The target is a cysteine desulfurase from Actinomycetota, or possibly one domain of it: MIELDCRDLPCPRPIIELAKALPGVAVGDLLAVVARDPAARHDVPAWCRMRGQEYVGEERADDGAPRYVVRRLT

The starting binder is a nanobody: QVQLVESGGGLVQAGGSLRLSCAASGFISSIYFYAWFRRAPGKEREFVAAIELDEGETFYTDSVKGRFTISRDHAKNTVSLQMNSLRPEDTAVYYCATELRGRNEMYWGQGTRVTVSA

The predicted pose of the binder on its target:
Amino acid sequence: MIELDCRDLPCPRPIIELAKALPGVAVGDLLAVVARDPAARHDVPAWCRMRGQEYVGEERADDGAPRYVVRRLT
Amino acid sequence: QVQLVESGGGLVQAGGSLRLSCAASGFISSIYFYAWFRRAPGKEREFVAAIELDEGETFYTDSVKGRFTISRDHAKNTVSLQMNSLRPEDTAVYYCATELRGRNEMYWGQGTRVTVSA
Repeated sequence: MIELDCRDLPCPRPIIELAKALPGVAVGDLLAVVARDPAARHDVPAWCRMRGQEYVGEERADDGAPRYVVRRLT
Repeated sequence: QVQLVESGGGLVQAGGSLRLSCAASGFISSIYFYAWFRRAPGKEREFVAAIELDEGETFYTDSVKGRFTISRDHAKNTVSLQMNSLRPEDTAVYYCATELRGRNEMYWGQGTRVTVSA
């Protein structure tokens, strides 16, 4: 699984980086975004809905930072 | 350094429209994205909309989707926020922000006040 390290990037950077990286992931495969900015909890699912991608859920990275998992559908 | 100047704020009735503008000057050749944020009284600043400059993709928070439109004028180095179907909950100081490529820090304008009356 490809993981984007956005720990020190404030919103909107994590969703911009997600949007740029997802085309490089095969359809059906997962991509993770690690972000500390609390806005990402709402922004990642919202972006997925807008772009027709699957928001899989929130996990924790090894250091406890929020980790948002997305599946490419298109 | 980048300087950002917002304009277009004011008083408007619910259901109305307002267009905000943000003019960028200074070292603008490496701007990665423009964003709008807002801060309502007693609340933290929250993300509203962004446009990134590589592909022109736009991003919106859920509460403004379908009502607000961010757009960019390449020739004038300005970004605009068209705000339609305004609600009292949209009342806030709106800030323009940007980030230069390779930086993790944002540059902020001074803000423009928007008041939406019932």

The target site comprises a loop from Asp8 to Pro12 and a helical surface, where hydrophobic Ile15, Ile16, Ala19, Trp47 and Met50 lie among charged residues such as Arg13, Glu17, Lys20 and Arg49. All mutations are in the binder, which is numbered sequentially rather than by an antibody scheme. Structures and binding outcomes alike are predictions, untested by experiment.

## Variant 1

Phe59→Met/Asn104→Ile replaces a CDR2 ring resting against target Ile15, Ile16, Ala19 and Trp47, and a CDR3 residue touching target Leu9. In short, binding is likely much worse. No reliable pose emerges. Loss of the ring is a plausible cause, but the mutations are not tested separately.

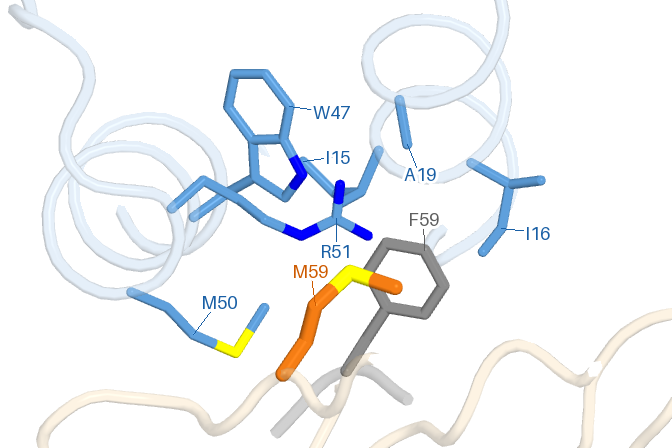
Phe59→Met (old side chain gray, new orange) beside target Ile15, Ile16, Ala19 and Trp47 (blue). Dashes in these pictures mark polar contacts in a single prediction; the description keeps to bonds found in a majority of the models.

## Variant 2

Glu105→His alters a CDR3 residue with no lasting target contact. Predicted affinity stays near that of the starting design. Histidine also finds no steady partner, and the mutation is not kept.

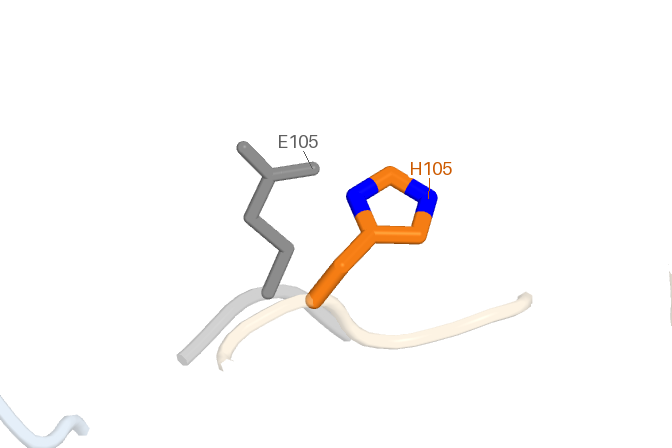
Glu105→His, with no target residue close enough to draw.

## Variant 3

Met106→Asn changes a CDR3 residue that grazes target Pro10, Cys11 and Pro12. Given this mutation, binding is expected to diminish. Asparagine brushes only Pro10, and binder Thr58 loses a backbone hydrogen bond to target Arg51. Either loss may contribute.

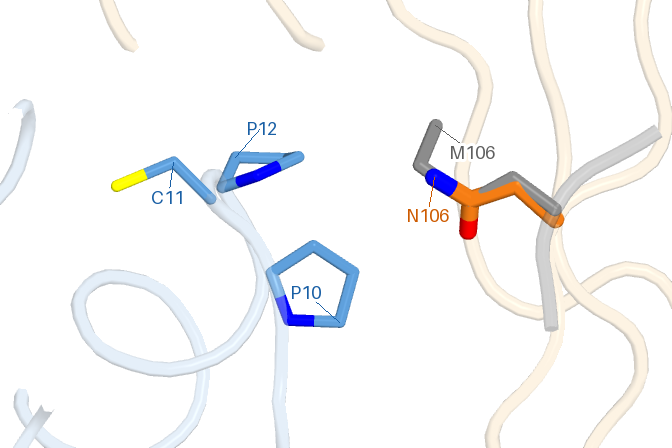
Met106→Asn beside target Pro10, Cys11 and Pro12.

## Variant 4

Phe59→Thr removes the ring covering target Ile15, Ile16, Ala19 and Trp47. The modelled complex seems far more loosely bound. No dependable pose is found, probably because small, polar threonine cannot cover so broad a hydrophobic patch.

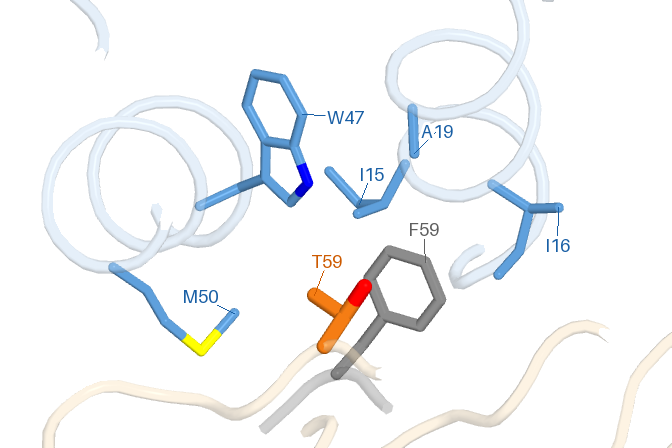
Phe59→Thr beside target Ile15, Ile16, Ala19 and Trp47.

## Variant 5

Tyr32→Ile replaces a CDR1 residue that lies against target Arg13, Ile16 and Lys20 and hydrogen-bonds to Glu17. The likely result is worse binding. Isoleucine retains only Arg13, and binder Glu52 loses its salt bridge to target Lys20. Tyrosine's reach and hydroxyl appear to suit this charged surface.

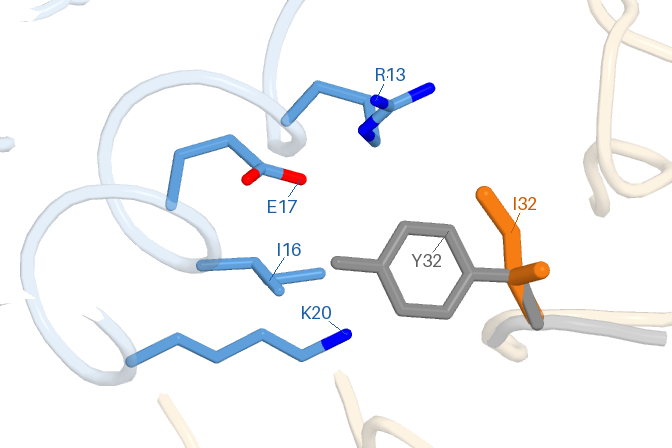
Tyr32→Ile beside target Arg13, Ile16, Glu17 and Lys20.

## Variant 6

Glu57→Leu, in CDR2, replaces an acid that hydrogen-bonds to target Trp47 and pairs with Arg51. Against the starting design, it raises predicted affinity, and this variant becomes the working design. Leucine only skims target Ala19 and Lys20, but binder Tyr32 gains a hydrogen bond to Lys20, while binder Asp54 and Phe37 settle against target Lys20 and Cys11, respectively. The benefit may therefore be a better fit elsewhere.

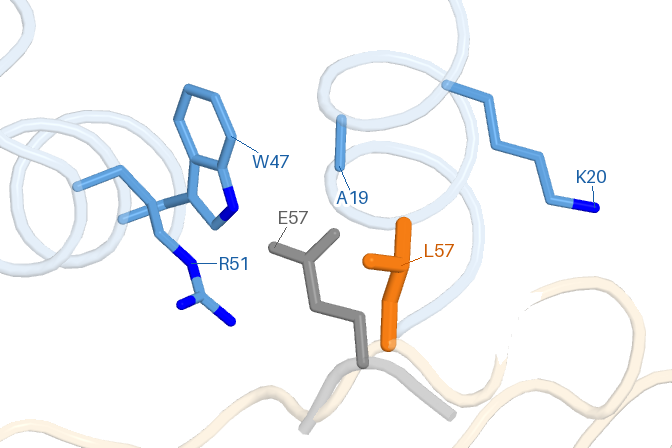
Glu57→Leu beside target Ala19, Lys20, Trp47 and Arg51.

## Variant 7

Glu52→Asp/Met106→Asn shortens a CDR2 acid that touches target Ile16 and pairs with Lys20, and replaces a light contact with target Cys11 and Pro12. Given both mutations, expected binding is greatly diminished. Without a trustworthy pose, contacts cannot explain the drop.

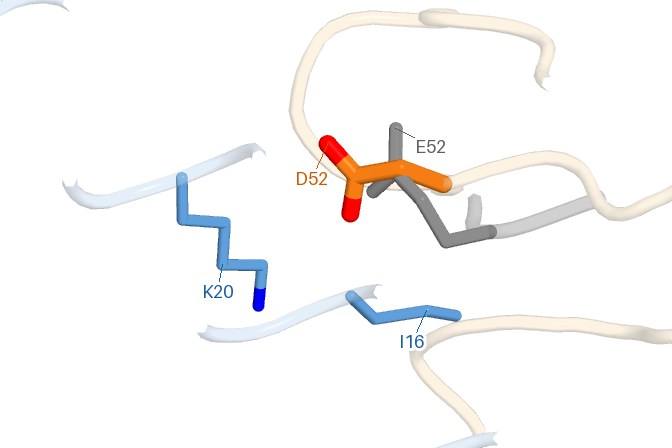
Glu52→Asp beside target Ile16 and Lys20.

## Variant 8

Phe33→Tyr/Glu105→His adds a hydroxyl to the CDR1 ring lying on target Pro12, Arg13 and Ile16, and swaps an unengaged CDR3 residue. The modelled complex seems more tightly bound, and both mutations are carried forward. Tyrosine keeps the same partners, histidine has none, and binder Met106 now rests on target Pro10. Since Glu105→His alone makes little difference in variant 2, tyrosine is the likelier contributor.

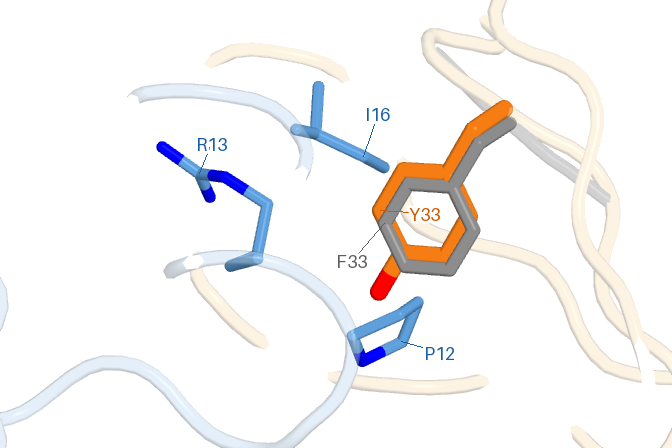
Phe33→Tyr beside target Pro12, Arg13 and Ile16.

## Variant 9

Glu99→Gly/Arg103→Glu/Met106→Asn reshapes CDR3, where Glu99 forms a salt bridge with target Arg13, Arg103 has no steady partner, and Met106 touches target Pro10. In brief, binding is likely better, and all three join the working design.

Glycine gives up the salt bridge, Glu103 grazes target Arg13, and Asn106 keeps the Pro10 contact while hydrogen-bonding to the target backbone at Cys11. Binder Asn104 also meets target Leu9. A closer grip on the loop may explain the gain, but Met106→Asn alone is unfavorable in variant 3, so any benefit from it seems to depend on context.

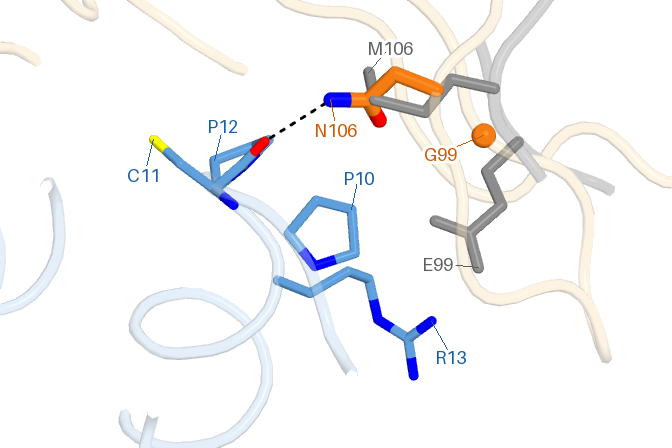
Met106→Asn and Glu99→Gly beside target Pro10, Cys11, Pro12 and Arg13.

## Variant 10

Tyr33→Phe/Gly99→Gln/Asn106→Gln alters the ring on target Pro12, Arg13 and Ile16, the unengaged glycine, and the amide at target Pro10 and Cys11. Relative to the working design, predicted affinity falls. Phe33 keeps the ring's partners and Gln99 hydrogen-bonds to target Arg13. Gln106 retains the backbone bond, but packing against target Pro10 and Leu9 is lost, which may account for part of the decline.

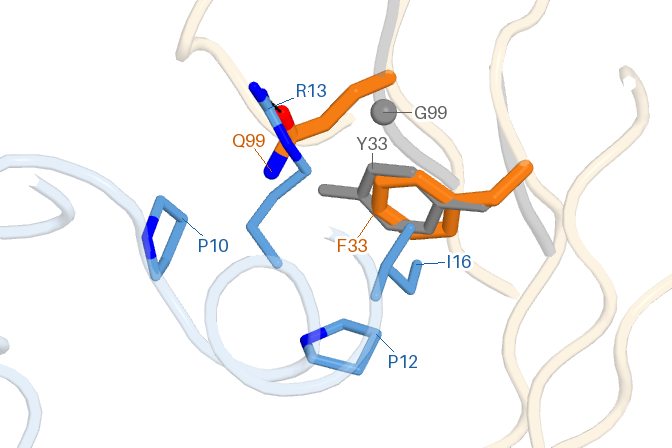
Tyr33→Phe and Gly99→Gln beside target Pro10, Pro12, Arg13 and Ile16.

## Variant 11

Tyr33→Phe/Gly99→Glu restores two starting residues, replacing the tyrosine on target Pro12, Arg13 and Ile16 and a glycine without contacts. Given these reversions, weaker binding is expected. The salt bridge to target Arg13 returns and the ring keeps its partners, so the contacts offer no clear explanation.

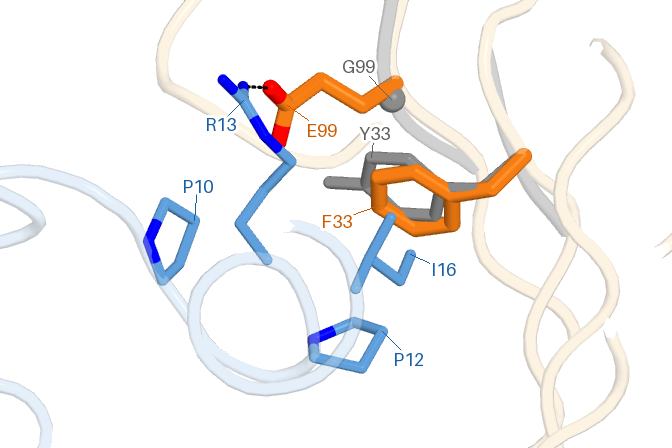
Tyr33→Phe/Gly99→Glu beside target Pro10, Pro12, Arg13 and Ile16.

## Variant 12

Tyr33→Asp/Asn106→His replaces the ring on target Pro12, Arg13 and Ile16 and the amide bonded to target Cys11. The predicted complex seems much looser. Asp33 pairs with target Arg13 and His106 hydrogen-bonds to target Asp37, but the pose shifts and hydrogen bonds to target Cys11 and Glu17 disappear. The new polar pairs apparently cannot make up for the disturbed fit.

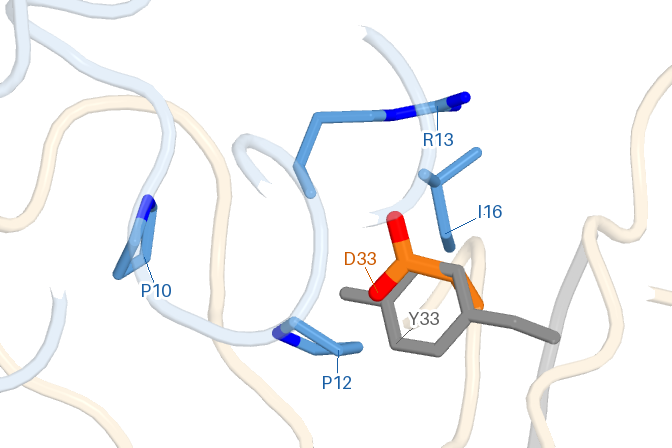
Tyr33→Asp beside target Pro10, Pro12, Arg13 and Ile16.

## Variant 13

Tyr32→Asn/Ala50→Arg/Glu103→Arg spans all three CDRs. Tyr32 hydrogen-bonds to target Glu17 and Lys20, Ala50 sits against target Pro12, and Glu103 brushes target Arg13. The upshot is likely far worse binding. No pose is predicted with confidence. Arginine may crowd Pro12, and asparagine may fall short of tyrosine's partners.

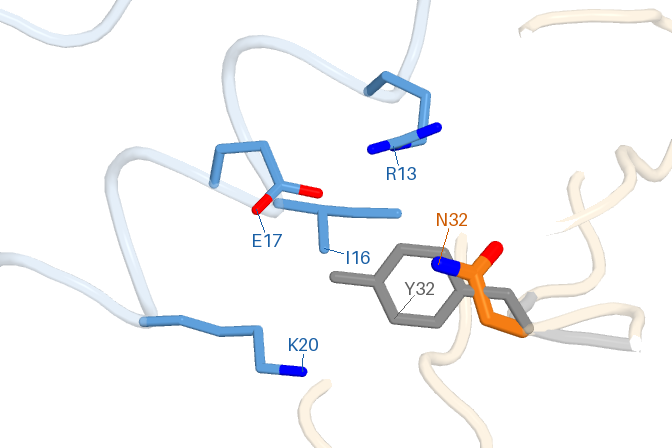
Tyr32→Asn, overlaid on the earlier design's pose, beside target Arg13, Ile16, Glu17 and Lys20.

## Variant 14

Tyr32→Trp/Tyr33→Ile/Phe59→Ile changes three rings that together contact target Pro12, Trp47 and the helical face from Arg13 to Lys20. Computed affinity drops far below that of the working design. No reliable pose remains, suggesting that hydrophobicity alone cannot substitute for shape, though no single mutation can be blamed.

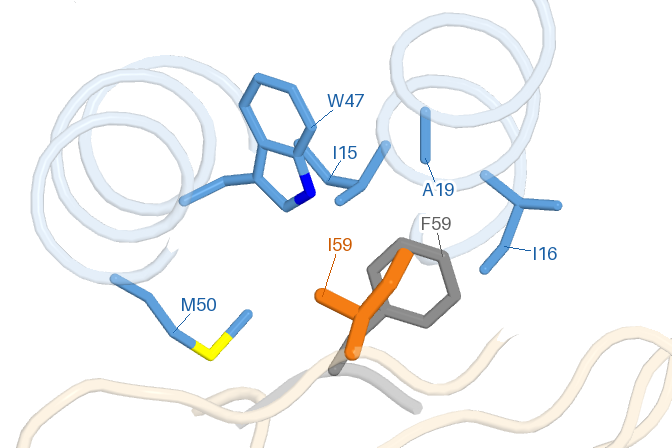
Phe59→Ile beside target Ile15, Ile16, Ala19 and Trp47.

## Variant 15

Glu52→Asp removes one methylene from the acid that touches target Ile16 and pairs with Lys20. Given this mutation alone, binding is expected to weaken. The salt bridge survives, but the Ile16 contact goes, as does that between binder Asp62 and target Ala46. Glutamate's length seems to provide something that charge alone does not.

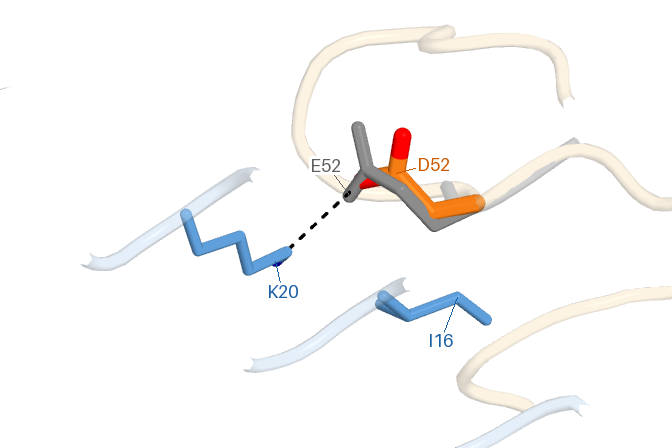
Glu52→Asp beside target Ile16 and Lys20.

## Variant 16

Ala35→Leu/Asn104→Trp enlarges a CDR1 residue against target Pro12 and a CDR3 residue against target Asp8 and Leu9. The modelled complex seems much less tightly bound. It has no dependable pose, perhaps because one or both side chains are too bulky for the target loop.

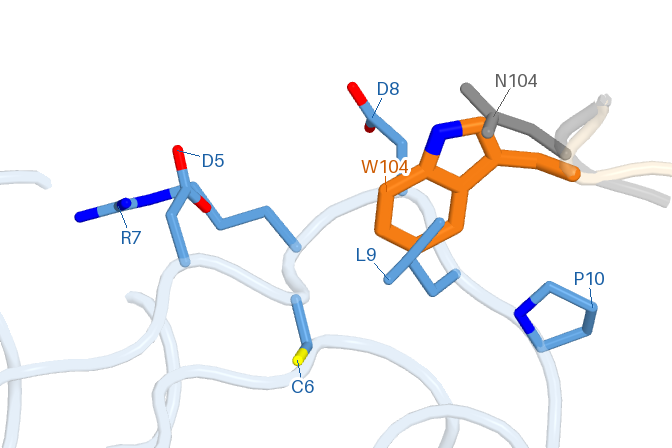
Asn104→Trp, overlaid on the earlier design's pose, beside target Asp8, Leu9 and Pro10.

## Variant 17

Tyr33→Phe removes only the hydroxyl from the ring on target Pro12, Arg13 and Ile16. Put briefly, binding is likely worse. The ring keeps its partners, but target Lys20 loses its bonds to binder Tyr32 and Glu52 and now has the like-charged binder Arg101 nearby. The hydroxyl may act indirectly, by influencing how the binder sits.

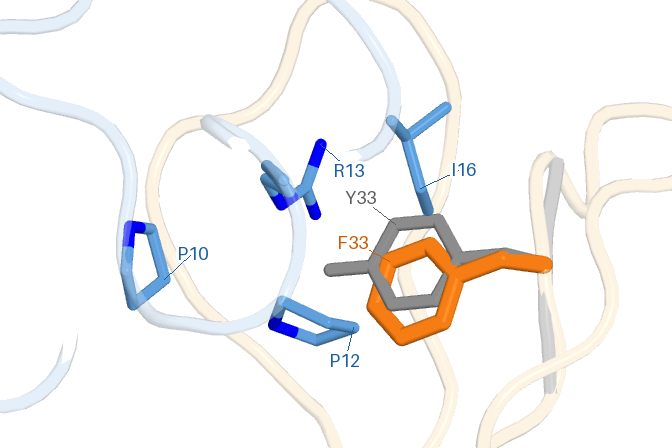
Tyr33→Phe beside target Pro10, Pro12, Arg13 and Ile16.

## Variant 18

Glu52→Asp/Gly99→Met shortens the acid at target Ile16 and Lys20 and adds a side chain where glycine has no steady contact. Against the working design, the pair lowers predicted affinity. Met99 reaches target Pro10 and Arg13, and Asp52 still pairs with Lys20. However, Asp52 leaves target Ile16 and binder Asn104 leaves target Leu9, losses that may outweigh the added packing.

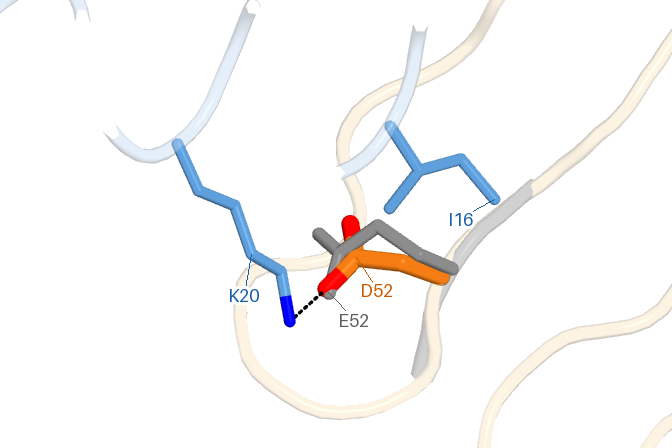
Glu52→Asp beside target Ile16 and Lys20.

## What the predictions favor

The best design is variant 9, which carries Phe33→Tyr/Glu57→Leu/Glu99→Gly/Arg103→Glu/Glu105→His/Met106→Asn. Its interface is modelled with confidence, and it is predicted to bind far better than the start.

Its sequence is: QVQLVESGGGLVQAGGSLRLSCAASGFISSIYYYAWFRRAPGKEREFVAAIELDEGLTFYTDSVKGRFTISRDHAKNTVSLQMNSLRPEDTAVYYCATGLRGENHNYWGQGTRVTVSA

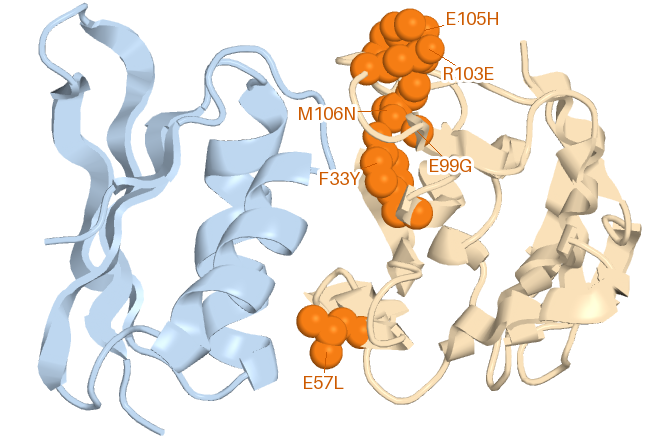
The final complex, with the target pale blue, the binder pale orange and the mutated side chains as orange spheres.

The predictions favor an aromatic core in the binder: Phe59 on the hydrophobic patch around target Ile15 and Trp47, Tyr33 rather than phenylalanine over target Pro12, Arg13 and Ile16, and Tyr32 hydrogen-bonding to target Glu17 and Lys20. Small Ala35 and Ala50 join framework Phe37 and Phe47 around target Pro12.

Target Lys20 pairs with binder Glu52 and Asp54, with the longer acid preferred at 52. Binder Asn104 and Asn106 hold the target loop, the latter favored only in the company of Gly99 and Glu103. Framework Tyr60, Asp62 and Lys65 meet the helix bearing target Arg49 and Met50, though their importance is untested.

The predictions argue against replacing the rings with smaller side chains and, less certainly, against adding bulk at binder positions 35, 50 and 104. Nor do they reward every salt bridge: leucine is preferred to glutamate at 57, and the best design does without the bridge from position 99 to target Arg13.